Scientist: The target is an IS110 family transposase from Erysipelotrichales: MMEGPIISIDVSNGNSHYILFEKNNKKVGGVHKINHDVEGFAHLKTDIKMLSDKVGEEVCVVYEATGVYTRPLQRFLEKNDIKKYIISPLESARKRKEGIHSKKTDKLDPIAISKVYYDRQ

The starting nanobody, numbered sequentially, is: QVKLEESGGGSVQAGGSLRLSCAASGHTISDYSVGWFRQVPGKEREGVARINGDDGSIWYADSVRDRFTISQDNAKNTVYLQMNSLKLEDTAIYYCTLVLTPAGGLGSYKFVWGQGTQVTVSS

Predicted starting complex, target first:
Amino acid sequence: MMEGPIISIDVSNGNSHYILFEKNNKKVGGVHKINHDVEGFAHLKTDIKMLSDKVGEEVCVVYEATGVYTRPLQRFLEKNDIKKYIISPLESARKRKEGIHSKKTDKLDPIAISKVYYDRQ
Amino acid sequence: QVKLEESGGGSVQAGGSLRLSCAASGHTISDYSVGWFRQVPGKEREGVARINGDDGSIWYADSVRDRFTISQDNAKNTVYLQMNSLKLEDTAIYYCTLVLTPAGGLGSYKFVWGQGTQVTVSS
Repeated sequence: MMEGPIISIDVSNGNSHYILFEKNNKKVGGVHKINHDVEGFAHLKTDIKMLSDKVGEEVCVVYEATGVYTRPLQRFLEKNDIKKYIISPLESARKRKEGIHSKKTDKLDPIAISKVYYDRQ
Repeated sequence: QVKLEESGGGSVQAGGSLRLSCAASGHTISDYSVGWFRQVPGKEREGVARINGDDGSIWYADSVRDRFTISQDNAKNTVYLQMNSLKLEDTAIYYCTLVLTPAGGLGSYKFVWGQGTQVTVSS
């Protein structure tokens, strides 16, 4: 849970942005954006397999509990038996308070989401 | 505007070989991640092979590892998939894809797909 590879996903209405991490503080490539459709989830599935193959461990998909917007992603993950970790509203609120008190946005980006997951160690 | 054109599909007996080509226009493929997906009718598209644009590393799905080879020719702006020891389960529509990355690493990747080329493997 706390040391393995993850894909941190910032879920929005109809699309998601994500970053691949081999482990804490070791991201792979840049930010990915997919629509919540057949083509987008095919790419996400391939990225999950590719990262898992690279590290030799099962990938965990990590995202915030944001209500109805997450349902397409949740269905995809369940259908494919993909390991996931859903950040609770309490964890999200704590992480936002730890920041520099940025008032521009309350939404965690994929890097911040990854820190919530890895800092739970 | 990026355009991808696949070719090289067709029918082959099991154990045979085919080479797929994907010619790109509008953008230089060496700047991007390039890859191949396949789809059997009624099933989801699955990734087959990818060359990562960031570091040139190559990934293969387990089902094709050691049988398929992805490569690119930057002078011809073309991606190839050499498929050897073909099996019945390799029958599918094969799609070339580019993953466009924003300049400077900011923003979002976008996906460009070709029209697909049919590969049919018979016994």

All structures and binding effects here are predicted from computer models, not measured.

Is the T101E+A103R+Y109R variant a weaker or stronger partner for the target?

Colleague: Weaker, the prediction says. In the binder's CDR3 loop, Y109 lies against target G30, V31 and H32 and hydrogen-bonds to the G30 backbone, while T101 and A103 make no steady contact. The variant has no reliable pose, so the cause is unclear.

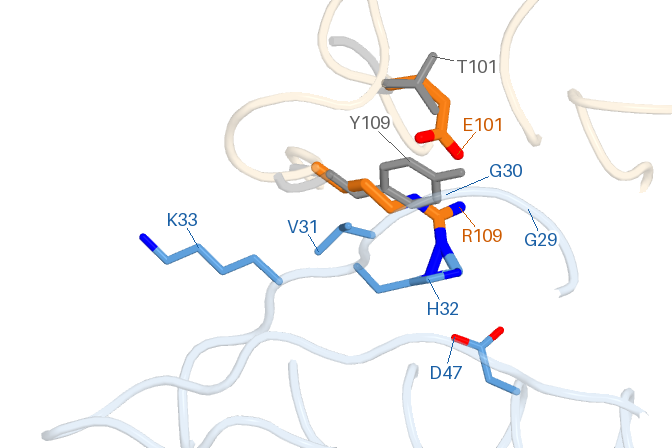
Y109R and T101E with target G29 to K33 and D47; old side chains are gray, new ones orange and target residues blue. Dashes in these pictures mark polar contacts in a single prediction; a bond that most other predictions lack is treated as absent in the text.

Scientist: True or false: Y109Q would outperform the starting design.

Colleague: False, they are predicted to roughly tie. Glutamine gives up target G30 and V31 but touches and hydrogen-bonds to H32, which may compensate. The starting design remains the running best.

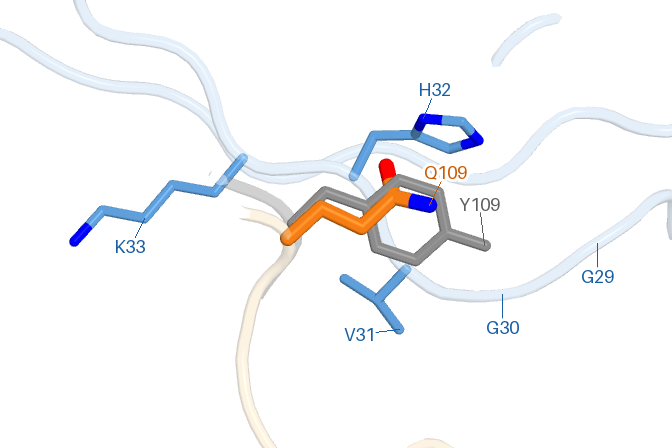
Y109Q with target G29 to K33.

Scientist: Does Y109R+K110E+F111W leave the binder's affinity intact?

Colleague: No, predicted affinity actually increases, making this the running best. R109 rests against target V31 alone, and position 110 has no steady contact before or after. F111 touches target K33, I34 and H43, whereas W111 keeps only H43. These contacts don't explain the gain, and no single edit can be credited.

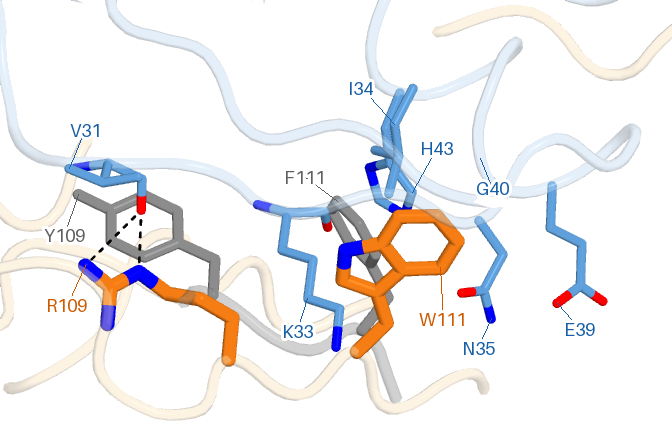
Y109R and F111W with target V31, K33, I34 and H43.

Scientist: Is the V99M variant a weaker or stronger partner?

Colleague: Stronger, by prediction, so the edit is carried forward. V99 in CDR3 has no steady partner, but methionine reaches target H32. Its longer, flexible side chain probably bridges a gap to settle against the histidine ring.

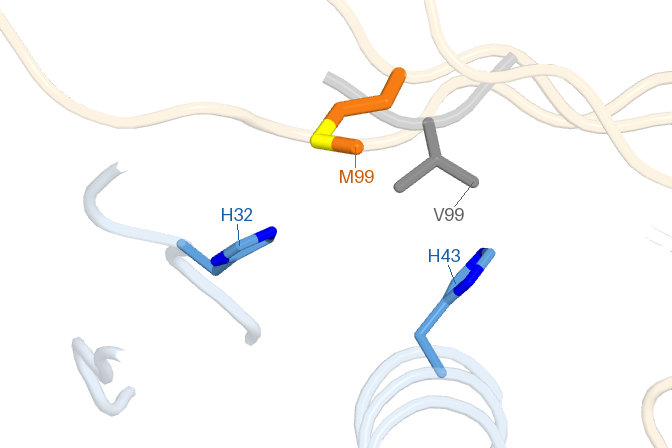
V99M with target H32 and H43.

Scientist: True or false: T97V+T101E+S108G would outperform the running best.

Colleague: False, it is expected to underperform badly. Before these CDR3 edits, T97 sits against target H43, S108 hydrogen-bonds to target H17 and touches K33, and T101 has no steady contact. Afterward the pose is too uncertain to interpret.

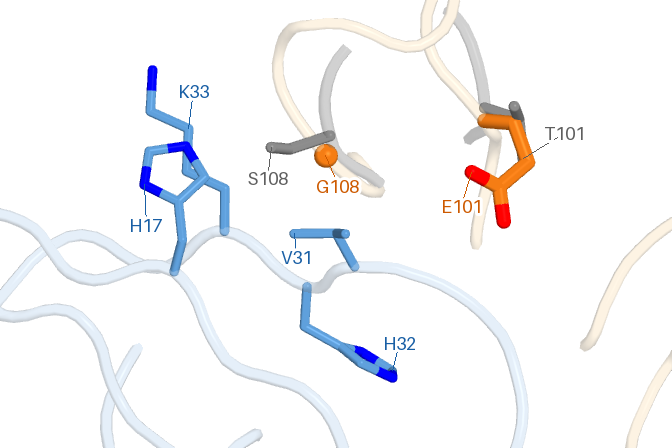
S108G and T101E with target H17 and V31 to K33.

Scientist: Does T101E+L106F+S108G leave affinity intact?

Colleague: No, modelled affinity rises, and this becomes the running best. Positions 101 and 106 lack steady contacts before and after. G108 loses the hydrogen bond and only grazes target H17 and V31 to K33, while binder R45 stops packing against target E39. Glycine might let the loop settle differently, but the contacts don't show why the combination helps. Compared with the previous variant, either keeping T97 or adding F106 matters.

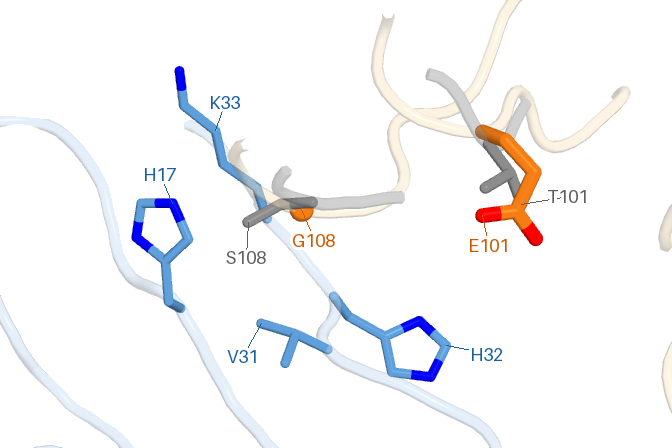
S108G and T101E with target H17 and V31 to K33.

Scientist: Is T97V+A103E+G105R a weaker or stronger partner?

Colleague: Much weaker, the models suggest. Valine touches target H43 as threonine does, and CDR3 positions 103 and 105 still have no steady partner. The contacts leave the drop unexplained.

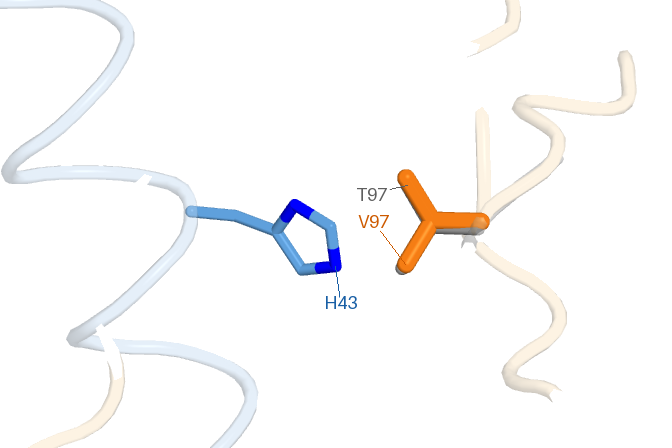
T97V with target H43.

Scientist: True or false: Y32G+T97V+A103E would outperform the running best.

Colleague: False, the prediction is about level, so the edits aren't kept. V97 still meets target H43, and neither position 32, in CDR1, nor 103 makes steady contact before or after. Binder W113 gains a hydrogen bond to target H43 while M99 loses target H32, possibly an even trade.

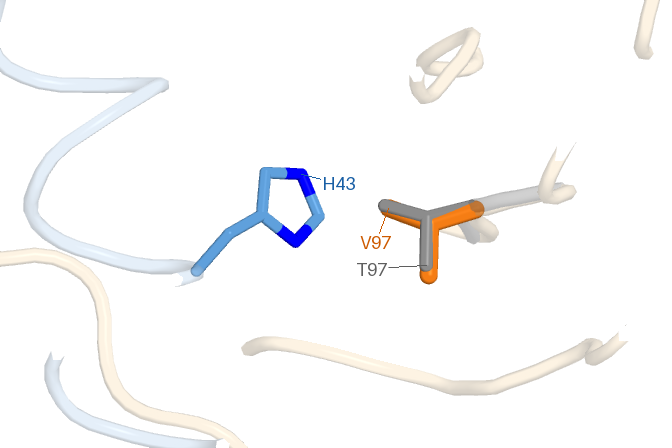
T97V with target H43.

Scientist: Does T97V alone leave affinity intact?

Colleague: No, computed affinity drops sharply, although the contact with target H43 persists. Valine replaces threonine's hydroxyl with a methyl, so a polar group may suit this spot beside the histidine, or help shape the loop. The preceding tie suggests that other edits can offset the cost.

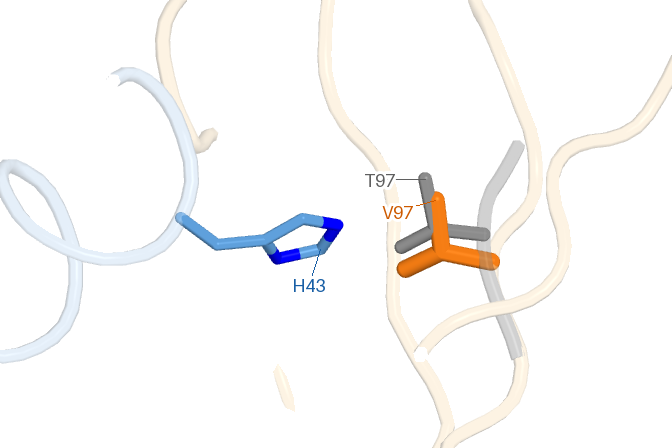
T97V with target H43.

Scientist: Is R50Y+D55E+M99G a weaker or stronger partner?

Colleague: Far weaker, as modelled. In CDR2, tyrosine keeps R50's contact with target M50, but being neutral it loses the salt bridge to D47. G99 cannot reach target H32. Binder R65 also loses its salt bridge to target D53, and W111 its hydrogen bond to H43. A new salt bridge from E55 to target K54 and a hydrogen bond from T97 to target H43 apparently don't compensate.

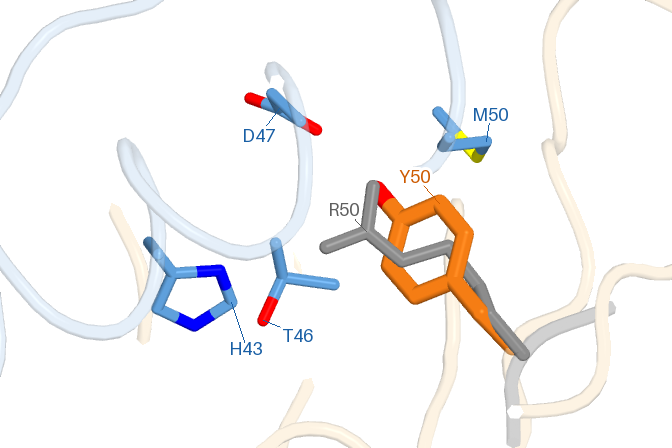
R50Y with target H43, T46, D47 and M50.

Scientist: True or false: R109K would outperform the running best.

Colleague: False, it is predicted to underperform. In the running best, R109 forms backbone-to-backbone hydrogen bonds with target V31 and K33, and lysine keeps both. Positive charge alone seems insufficient, though the contacts don't reveal what arginine adds.

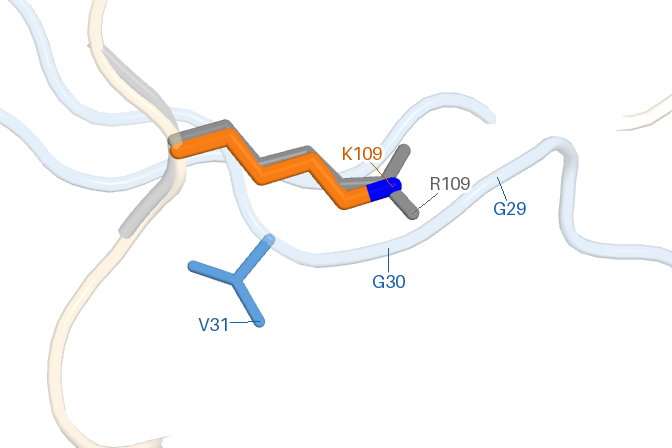
R109K with target G29, G30 and V31.

Scientist: Does W59F leave affinity intact?

Colleague: No, predicted affinity falls steeply. W59 in CDR2 lies across T46, K49, M50 and D53 on a target helix and hydrogen-bonds to D53. Phenylalanine, smaller and lacking the ring NH, retains the first three but loses D53. Binder G47 also loses its backbone hydrogen bond to target T46, and R50 its contact with target M50, although R45 packs against target E39 again. Tryptophan's breadth and hydrogen-bond donor probably help seat this whole patch.

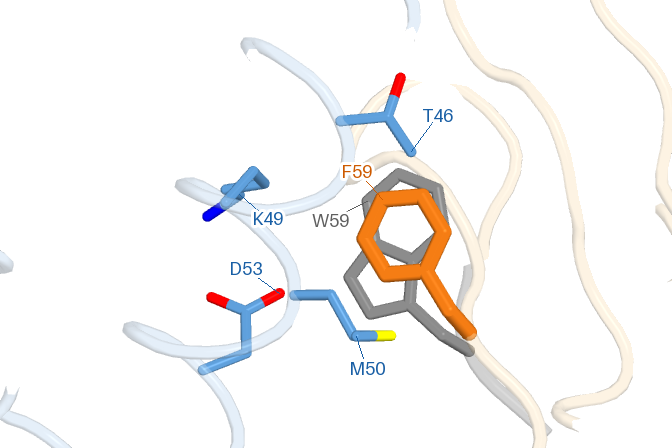
W59F with target T46, K49, M50 and D53.

Scientist: Is D54K+G107S+R109M a weaker or stronger partner?

Colleague: Much weaker, according to the prediction. In CDR2, K54 loses the aspartate's faint contact with target G29 and G30. G107 only brushes target H17 and V31, whereas serine makes a backbone hydrogen bond to H17, and M109 preserves the backbone pairing. Nothing here clearly accounts for so large a loss.

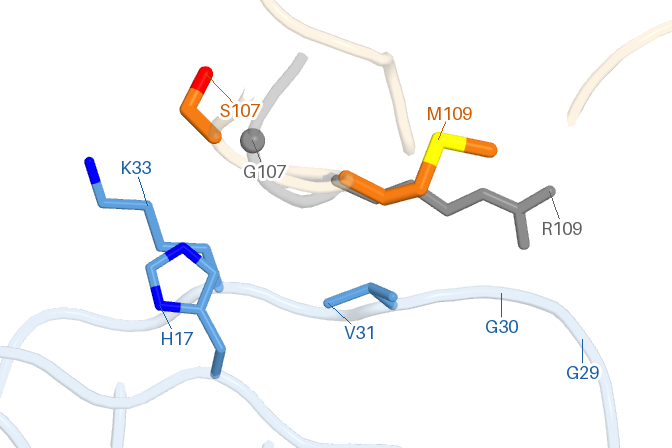
R109M and G107S with target H17, G29 to V31 and K33.

Scientist: True or false: G107S+R109I+E110R would outperform the running best.

Colleague: False, it is expected to fall far behind. I109 keeps the backbone bonds and adds contact with target G30 to H32, while S107 skims H17 and K33. E110 lies against target K33 in the running best, but R110 scarcely reaches it, perhaps because like charges repel. Binder R65 loses its bridge to target D53 and M99 loses target H32, so the blame may be shared.

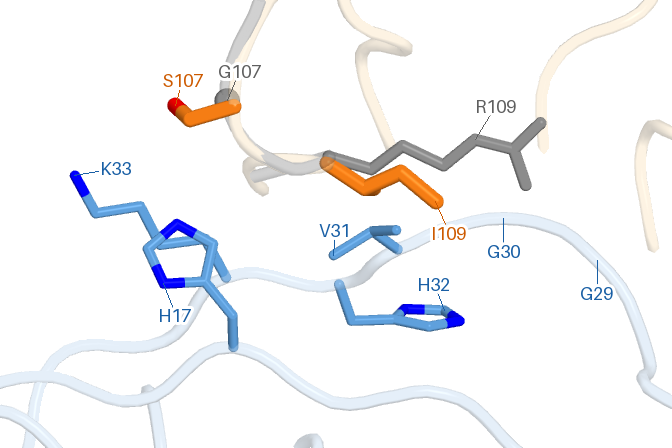
R109I and G107S with target H17 and G29 to K33.

Scientist: Does D54I+D55N+G107L leave affinity intact?

Colleague: No, modelled affinity drops greatly. I54 loses the light contact with target G29 and G30, position 55 still has no steady partner, and L107 merely grazes target H17 and K33. Binder R45 regains packing on target E39, but G47 loses its hydrogen bond to target T46. Removing CDR2's negative charges or crowding the glycine's place could each contribute.

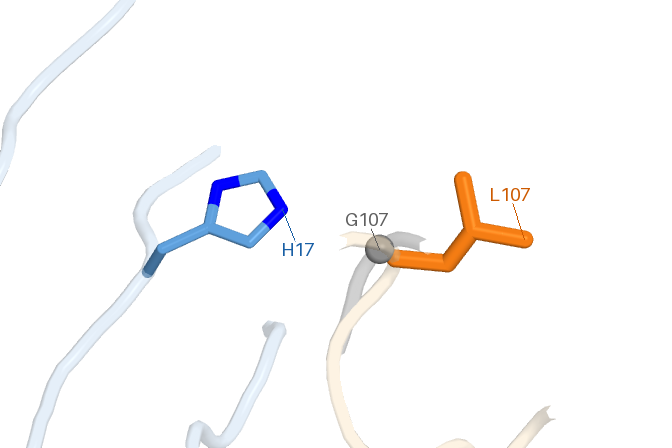
G107L with target H17.

Scientist: Is R50Y+D54S+E110D a weaker or stronger partner?

Colleague: Far weaker, by prediction, with no dependable pose. The edits remove the charge that pairs with target D47, alter the residue near target G29 and G30, and shorten the one against target K33. Both R50Y variants fare badly, which hints that the salt bridge matters without isolating it.

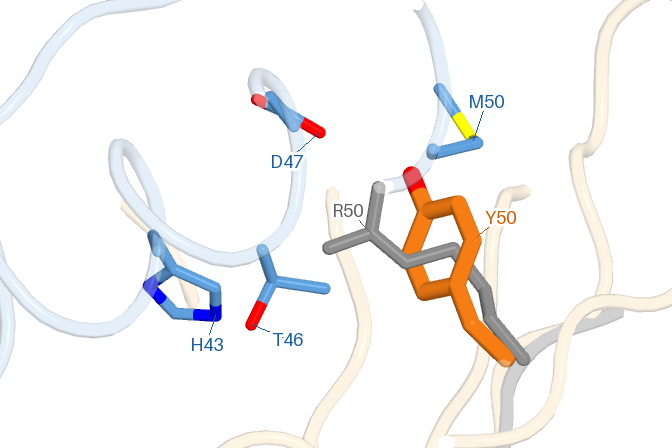
R50Y with target H43, T46, D47 and M50.

Scientist: Which design is best overall?

Colleague: The one carrying V99M+T101E+L106F+S108G+Y109R+K110E+F111W, which has a confidently modelled interface and is predicted to bind far better than the start: QVKLEESGGGSVQAGGSLRLSCAASGHTISDYSVGWFRQVPGKEREGVARINGDDGSIWYADSVRDRFTISQDNAKNTVYLQMNSLKLEDTAIYYCTLMLEPAGGFGGREWVWGQGTQVTVSS

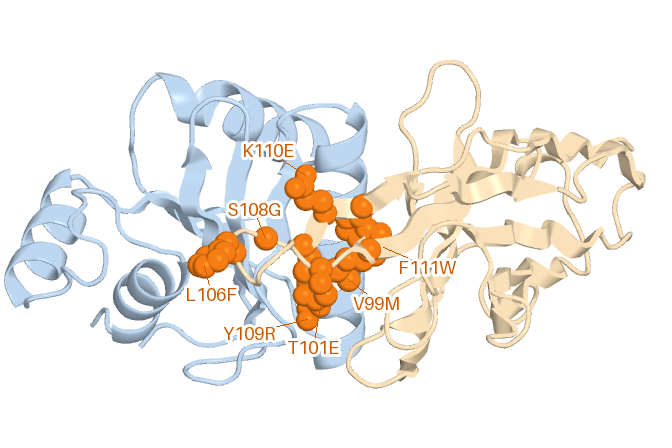
The final complex, with the target pale blue, the binder pale orange and side chains that differ from the start as orange spheres.

Scientist: What does this target want from a binder?

Colleague: The predictions favor aromatic cover on its helix, with complementary charges alongside. Binder W59 spans target T46 to D53, while framework F37 and W113 join T97 and W111 around target H43. Binder E44, R45, R50, D62 and R65 pair with target K79, E39, D47, K49 and D53, respectively. In CDR3, methionine at 99 reaches target H32, and the backbone of R109 pairs with target V31 and K33, with E110 against that lysine.

Single edits give the firmest guidance: tryptophan over phenylalanine at 59, threonine over valine at 97, methionine over valine at 99 and arginine over lysine at 109. More tentatively, since these change only in combination, the predictions favor keeping R50, D54, G107 and E110. Avoid assuming that a similar side chain is a safe substitute, because it can preserve the contacts and still lower predicted affinity.